# Antibody variants against bacterial ribosome-binding factor A

The target is ribosome-binding factor A: MGRKWIARVREEIKRRLSEILEFGTRDPRLELVTVMDVRISSDLNYATIYVSVTGREASEEEAIKVLNEHRGFFRSELAKRLTLRHTPELRFELDLVEKRARRIEEVLREEGSRNL

The starting antibody Fv, numbered sequentially along VH and along VL: VH: EVQLQESGPSLVKPSQTLSLTCSVTGDSVTRRLWSWIRKFPGNKLEYMGYIDNFGSTDYHPSLKSRISITRDTSKNQYYLQLNSVTTEDTATYYCASPGDGVWGAGTTVTVSS VL: DIVLTQSPATLSVTPGDSVSLSCRASQSVDSLLHWYQQKSHESPRLLIKYASTLESGIPSRFSGSGSGTDFTLSINSVETEDFGMYFCQQLEDDPFTFGGGTKLEIK

Folding the sequences together gives this model.
């Protein structure tokens, strides 16, 4: 699919999830979460949401756990705000350069057979 | 099933604005890339532009100064406006979602005095 | 814009001949290329999607091949209903441009 349209889809998902995090939740554990980047599969079925979390590693781990435990909620809220035929399934990950590099290596070994 | 139907004038005078309507049934006008495409005498196809899910448009560079594609979600329609037409704009105009293989029947527009 | 160059512009054949139509892109479009047939007074008909996938309901004498910049539509044993215009279209990048077409006509 066209590169310009895919980029618009990624930016719209980023914008809408940022709105949901800021105005659509009341969980204080998510107040320090910022959406940094969105990656989308070519068939638009899956999206990885890279977030930054201000604070210690324990706060980061808890925020990611909360986000992923509630991924169905975020997908449902996103679907209300997007005008796509199909809203992608969501996965939340930390957006740290070193951590992403190691996770990419792990995904190519393990995660590539499951998702993306 | 998605169906597309073009409507509008068959004759337009030079320097006027060509306005066409595409009526969409079987899907929402907000759920796909909806395109305008024209076929010139001599069997040449030109991709004119699209309006996407978000209301964003992209136009062929040769038309960018005089084309507008818009939509009305309440009517489930999208529109073509082509300003300052000349006889060289005489063509059959199609609405389409070409990535999905869905085309309207086409409407022939003649630009003549 | 990605320019698609189709050749030949016209191809004159006798029914039963096998033919190949060329589409060349000015830059890689990977496999994001469709082939259409258009007969007089009809809308374009999708034949091949993504370079090589035959659209449902299209006869198996049609096939597509290629990737990157060089693409071929093949018709094995042309039938009388196959005469008309053939277009390629790329879907790699906006705007989704068409080739200039090849007219398949009876010799």
């Amino acid at each position: 699919m066209g590169r310009k349209w895919i980029a618009r889809v990624r930016e719209e998902i980023k914008r809408r999830l940022s709105e949901i995090l800021e105005f659509g939740t009341r969980d204080p554990r998510l107040e320090l979460v910022t959406v940094m980047d969105v990656r989308i599969s070519s068939d638009l079925n899956y999206a990885t949401i890279y977030v930054s979390v201000t604070g210690r590693e324990a706060s980061e781990e808890e925020a990611i756990k909360v986000l992923n435990e509630h991924r169905g909620f975020f997908r449902s809220e996103l679907a209300k705000r997007l005008t796509l035929r199909h809203t992608p399934e969501l996965r939340f990950e930390l957006d740290l350069v070193e951590k992403r590099a190691r996770r990419i290596e792990e995904v190519l070994r393990e995660e590539g057979s499951r998702n993306l | 099933e998605v169906q597309l139907q073009e409507s509008g004038p068959s004759l337009v005078k030079p320097s006027q604005t060509l306005s066409l309507t595409c009526s969409v049934t079987g899907d929402s006008v907000t759920r796909r890339l909806w395109s305008w495409i024209r076929k010139f005498p001599g069997n040449k196809l030109e991709y004119m532009g699209y309006i996407d899910n978000f209301g964003s448009t992209d136009y062929h560079p040769s038309l960018k100064s005089r084309i507008s594609i818009t939509r009305d979600t309440s009517k489930n329609q999208y529109y073509l406006q082509l300003n300052s037409v000349t006889t060289e704009d005489t063509a059959t105009y199609y609405c389409a979602s070409p990535g999905d293989g869905v085309w309207g029947a086409g409407t022939t527009v003649t630009v003549s005095s | 814009d990605i320019v698609l160059t189709q050749s030949p512009a016209t191809l004159s054949v006798t029914p039963g001949d096998s033919v190949s139509l060329s589409c060349r892109a000015s830059q890689s479009v990977d496999s994001l290329l469709h082939w259409y047939q258009q007969k007089s007074h009809e809308s374009p008909r999708l034949l091949i999607k993504y370079a090589s996938t035959l659209e449902s309901g299209i006869p198996s004498r049609f096939s597509g091949s290629g990737s990157g910049t060089d693409f071929t539509l093949s018709i094995n044993s042309v039938e009388t209903e196959d005469f008309g215009m053939y277009f390629c279209q790329q879907l790699e990048d906006d705007p989704f441009t068409f080739g200039g077409g090849t007219k398949l006509e009876i010799k």

All structures and outcomes here are computed predictions, and none has been verified by measurement.

## VH R31E and VH N53K

What happens when a charge is reversed in CDR-H1 and a lysine enters CDR-H2?

Result: The mutant ranks lower than the starting sequence, which remains the parent. The model cannot place either antibody reliably on the target, so contacts offer no explanation, and neither change can be singled out.

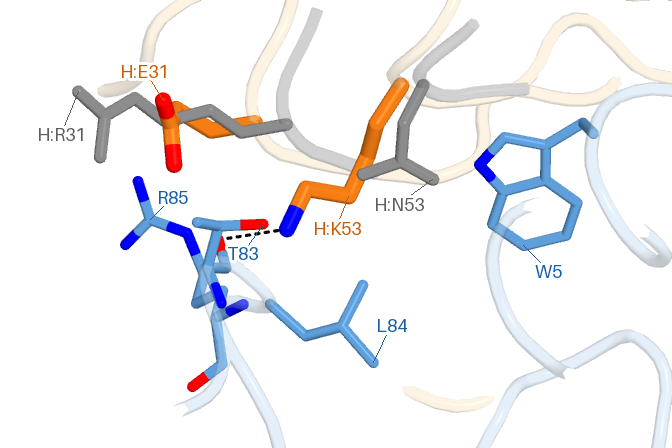
VH R31E and N53K near target W5, T83, L84 and R85, with old side chains in gray (overlaid on the new pose), new ones in orange and target residues in blue. Here and below, any dashes link polar atoms that lie close in one sampled model; the text goes by what most predictions agree on, which may be fewer bonds.

## VH D52N

How does an amide compare with an acid at this CDR-H2 position?

Result: The calculation disfavors it. Asparagine keeps the shape of aspartate and drops the negative charge, but with the pose uncertain before and after, no particular contact can be blamed.

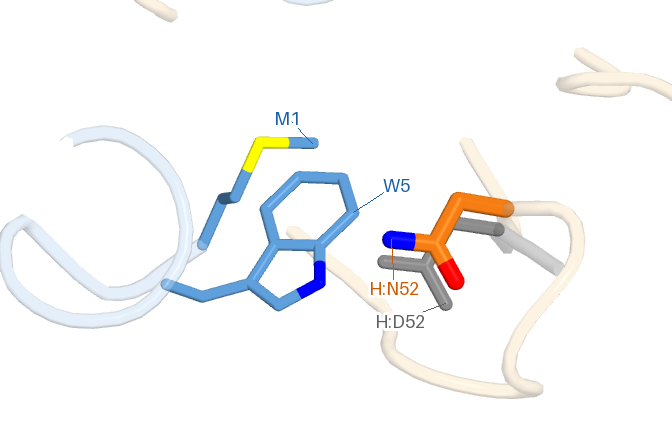
VH D52N near target M1 and W5, with the old binder overlaid on the new pose.

## VH Y50M

Can methionine stand in for tyrosine in CDR-H2?

Result: By the model, this mutant is less likely to bind. A flexible chain replaces an aromatic ring and its hydroxyl. There is still no dependable pose to show why that matters.

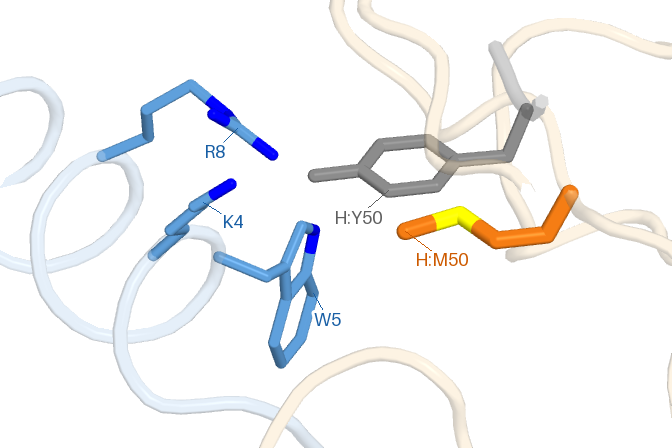
VH Y50M with target K4, W5 and R8.

## VL L32E

What does swapping leucine for glutamate do in CDR-L1?

Result: The modelled interface improves, and this mutant becomes the parent sequence. The antibody now takes up a defined pose, in which VL E32 hydrogen-bonds to the backbone of target M1. Leucine's side chain cannot form such a bond, so a polar group here may help to locate the target's N-terminus.

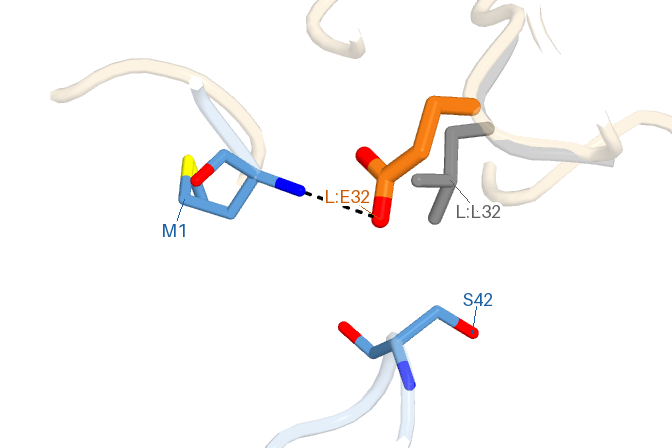
VL L32E near target M1 and S42, with the old binder overlaid on the new pose.

## VL D94N

Is asparagine interchangeable with aspartate at this CDR-L3 position?

Result: The mutant ranks below the parent sequence. VL D94 rests against target K4, whereas asparagine keeps no consistent contact. Since the shapes are so similar, the likely difference is the negative charge, which suits a helix beginning with target R3 and K4.

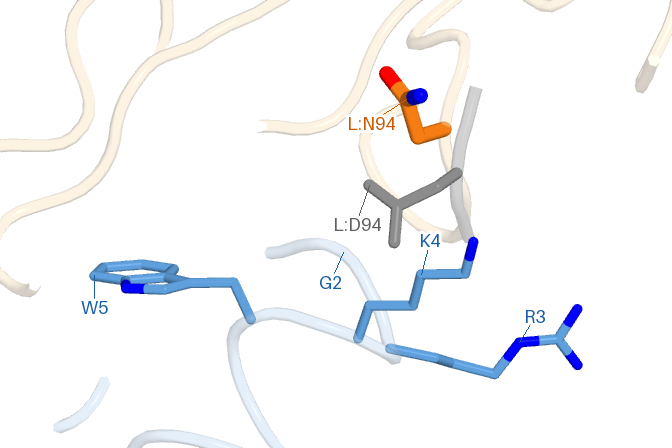
VL D94N with target G2, R3, K4 and W5.

## VH D58H and VL D94P

What follows when histidine enters CDR-H2 and proline enters CDR-L3?

Result: The modelled interface deteriorates sharply. In the parent sequence, VH D58 forms a salt bridge with target K4, and VL D94 lies against the same lysine. The mutant has no reliable pose. Removing the acids around K4 is a plausible cause, although proline also restricts the backbone, and the share of each change is unknown.

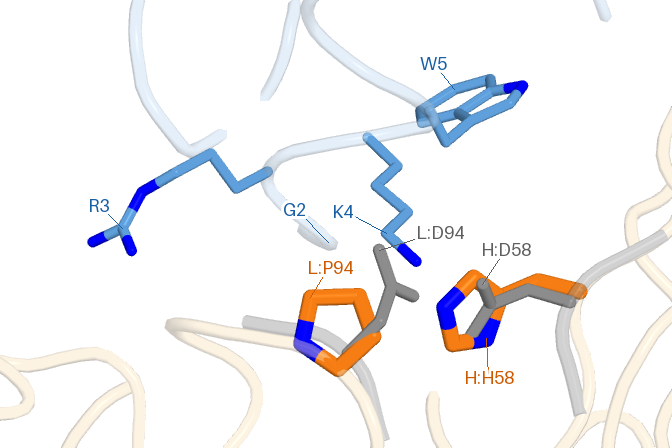
VH D58H and VL D94P near target G2, R3, K4 and W5, with the mutant overlaid on the earlier pose.

## VL D94Q

How does the longer amide, glutamine, fare at this CDR-L3 position?

Result: It is disfavored by the calculation. The aspartate's contact with target K4 gives way to an uncertain pose for the whole antibody. Asparagine, proline and glutamine all lack a negative charge, which supports the inference that an acid belongs here.

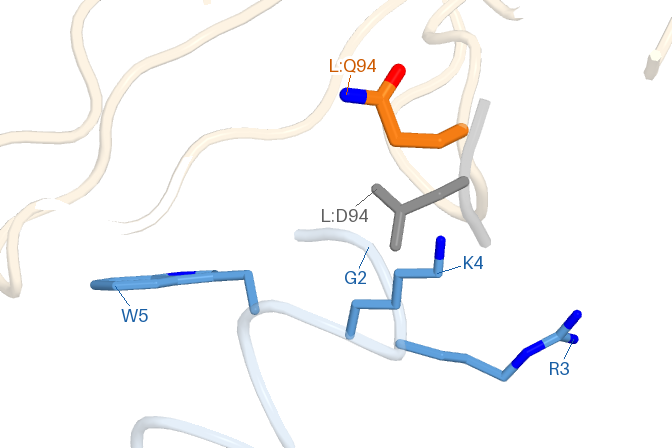
VL D94Q with target G2, R3, K4 and W5.

## VH D52Q

What is the effect of glutamine in place of this CDR-H2 aspartate?

Result: The mutant is far less likely to bind, by the model. In the parent sequence, VH D52 sits against target W5 and forms a salt bridge with target R8. With glutamine, the model no longer settles on a pose. Neither this amide nor the earlier asparagine can form a salt bridge, so the charge probably matters.

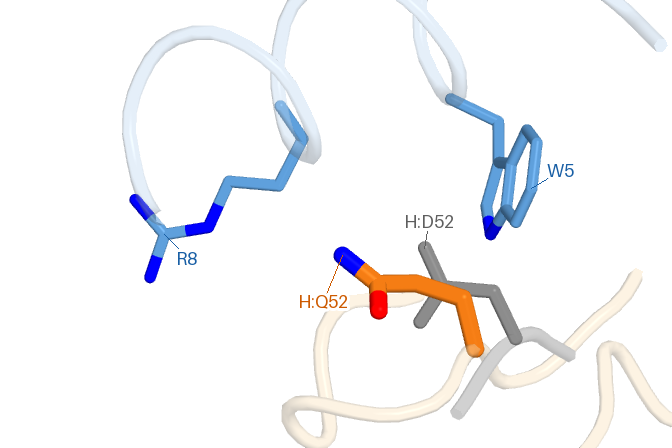
VH D52Q with target W5 and R8.

## VL E32S and VL D93E

How does a shorter side chain in CDR-L1 combine with a longer acid in CDR-L3?

Result: The pair ranks lower. In the parent sequence, VL E32 hydrogen-bonds to the backbone of target M1 and VL D93 makes a salt bridge with target R3. The mutant cannot be placed with confidence. D93E preserves charge but alters reach, while E32S alters both, and either could be responsible.

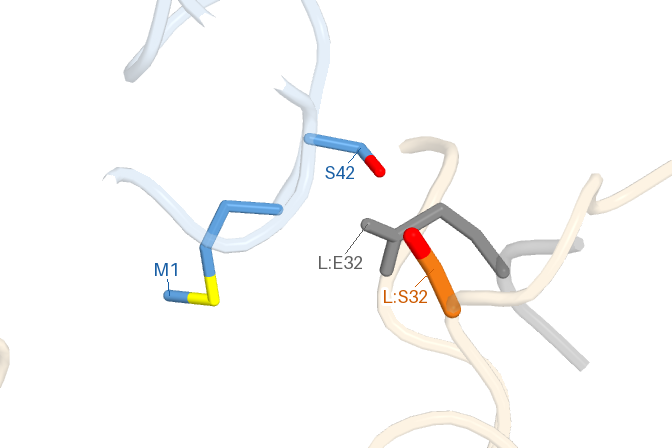
VL E32S with target M1 and S42.

## VH R32Y

What happens when tyrosine replaces this CDR-H1 arginine?

Result: The calculation favors the change, and it is carried forward. VH R32 lay against target R85, putting like charges close together. Tyrosine nestles among target M1, W5 and R85, and its backbone hydrogen-bonds to that of target T83.

Nearby, VH D27 gains a salt bridge with R85. VH N53 trades its hydrogen bond to the T83 backbone for one to the side chain, and now rests against that residue. Relief of repulsion and the ring's broad contact surface probably both contribute.

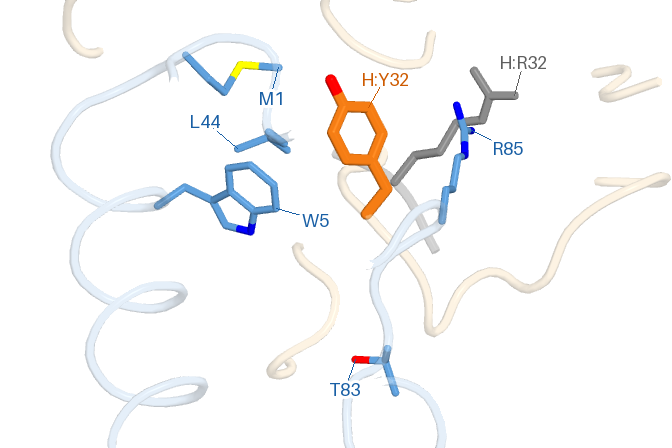
VH R32Y with target M1, W5, L44, T83 and R85.

## VL E92W

How does a large aromatic residue compare with glutamate in CDR-L3?

Result: The ranking is essentially unchanged, and the parent sequence is kept. Both residues make a backbone-to-backbone hydrogen bond with target R3. Tryptophan replaces the salt bridge to R3 with close packing, while VL F96 loses contact with target M1. The ring may compensate for what is lost, and the backbone bond needs no particular side chain.

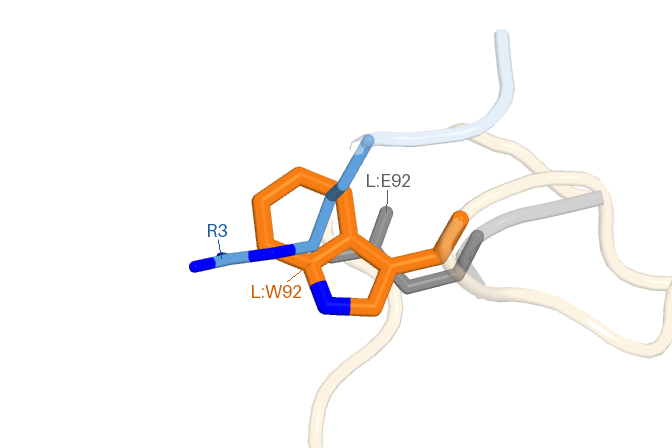
VL E92W with target R3.

## VH S56I and VL E32S

What comes of pairing isoleucine in CDR-H2 with serine in CDR-L1?

Result: This mutant ranks higher and becomes the parent sequence. VH I56 lies against target R8, as serine did, and may offer more nonpolar surface to the arginine's long side chain. VL S32 keeps the hydrogen bond to the target M1 backbone but loses the one glutamate made to target S42. VH F54 also loses contact with target W5, and VL F96 with M1.

These contacts do not readily explain the gain, and neither change is tested alone. The mutant does show that a defined pose can survive without an acid at VL 32.

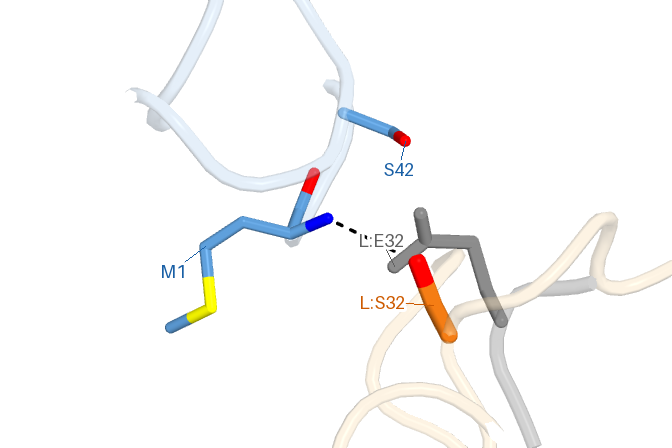
VL E32S with target M1 and S42.

## VL P95D

What does exchanging proline for aspartate do to CDR-L3?

Result: The mutant is more likely to bind, by the model, and the change is kept. Neither residue at VL 95 makes a lasting contact with the target. Its neighbor VL D94, however, now meets target G2 and hydrogen-bonds to the backbone of target R3 and K4. Meanwhile, VL D93 loses its salt bridge with R3, and VH L33 its contact with target M1.

Removing proline may free the loop to seat D94 at the start of the helix, where exposed backbone NH groups suit a carboxylate. The added negative charge could also help near this basic stretch.

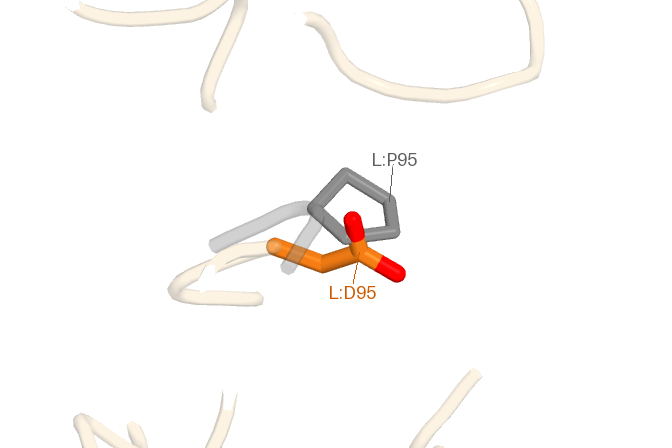
VL P95D, with no target residue close enough to be drawn.

## VH S97F

How does phenylalanine compare with serine at the base of CDR-H3?

Result: The modelled interface deteriorates. VH S97 hydrogen-bonds to target R85, whereas phenylalanine only presses against it, and VH W34 loses its own contact with that arginine. VH Y32 gains contact with target L44 and VH L33 with target M1, but these evidently do not compensate. A small polar side chain seems to suit this spot beside R85 better than a bulky ring.

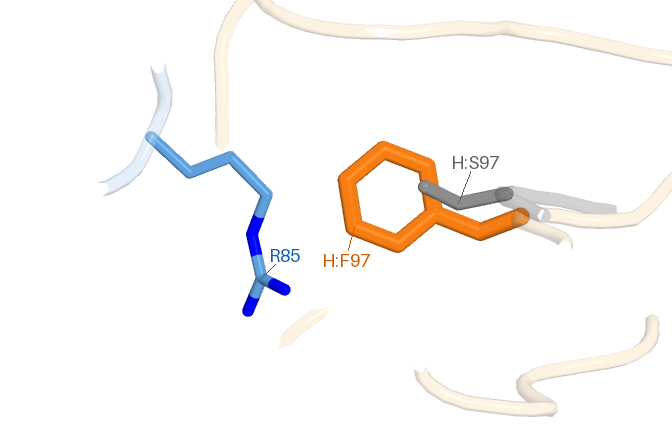
VH S97F with target R85.

## VH Y50P

What is the effect of proline in place of the CDR-H2 tyrosine?

Result: The mutant ranks beneath the parent sequence. VH Y50 hydrogen-bonds to target R8, while proline has no steady contact, although VH F54 regains its contact with target W5. Both proline and the methionine tried earlier lack tyrosine's ring and hydroxyl, suggesting that its reach and polar tip are useful.

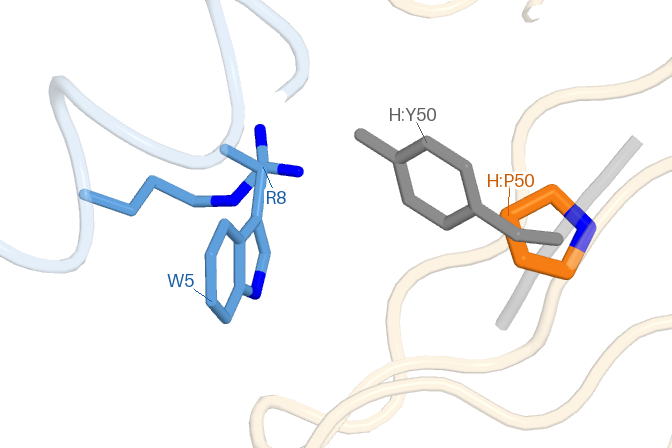
VH Y50P with target W5 and R8.

## VH T30S

Does removing a methyl group in CDR-H1 make a difference?

Result: The calculation shows no clear preference, so threonine stays. Either residue only grazes target T83, which suggests that the methyl group contributes little to the interface.

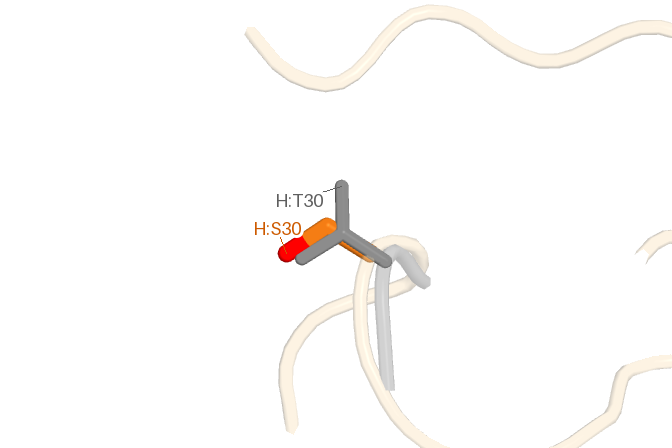
VH T30S, with no target residue close enough to be drawn.

## The resulting design

The best design carries VH R32Y and S56I together with VL L32S (by way of glutamate) and P95D. It ranks far higher than the starting sequence, and its predicted interface is well defined.

Its sequence is: VH: EVQLQESGPSLVKPSQTLSLTCSVTGDSVTRYLWSWIRKFPGNKLEYMGYIDNFGITDYHPSLKSRISITRDTSKNQYYLQLNSVTTEDTATYYCASPGDGVWGAGTTVTVSS VL: DIVLTQSPATLSVTPGDSVSLSCRASQSVDSSLHWYQQKSHESPRLLIKYASTLESGIPSRFSGSGSGTDFTLSINSVETEDFGMYFCQQLEDDDFTFGGGTKLEIK

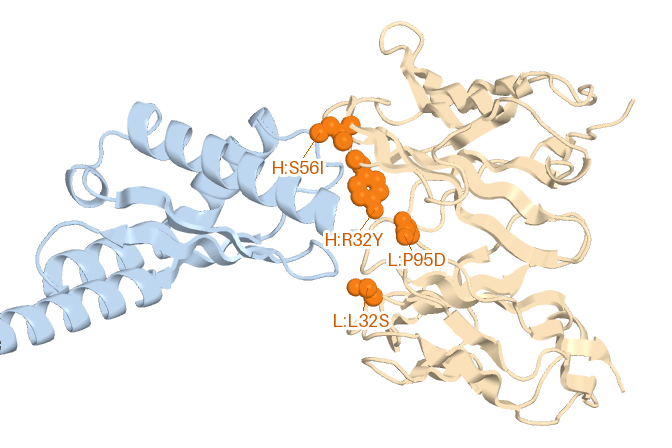
The whole final complex, with the target in pale blue, the binder in pale orange and side chains that differ from the start as orange spheres.

## What this target wants from a binder

The predictions favor acids facing the target's basic residues: VH D52 at R8, VH D58 at K4, and VH D27 and D100 at R85. VL D94 lies against target K4 and hydrogen-bonds to the backbone at the start of the helix. The evidence is strongest for VH D52 and VL D94, where single changes to amides rank lower.

Aromatic and nonpolar side chains supply the close fit. VH Y32 sits among target M1, W5 and R85, with VH L33 against W5 and VH W34 against R85. VH F54 covers target R8, V9 and E12, VH I56 flanks R8, and VL Y50 meets target S42 and D43.

Polar groups complete the modelled interface. VH Y50 hydrogen-bonds to target R8, VH S97 to R85, and VH N53 to W5 and T83, while VH R31 bonds to the L84 backbone. The backbones of VL L91 and E92 hold target M1 through R3. The calculation prefers aspartate to proline at VL 95, and a polar residue appears to suit VL 32. It tolerates tryptophan at VL 92 and serine at VH 30.

By these predictions, a design should avoid a positive charge at VH 32 beside target R85, a bulky ring at VH 97, loss of the tyrosine at VH 50, and neutral replacements for VH D52 or VL D94.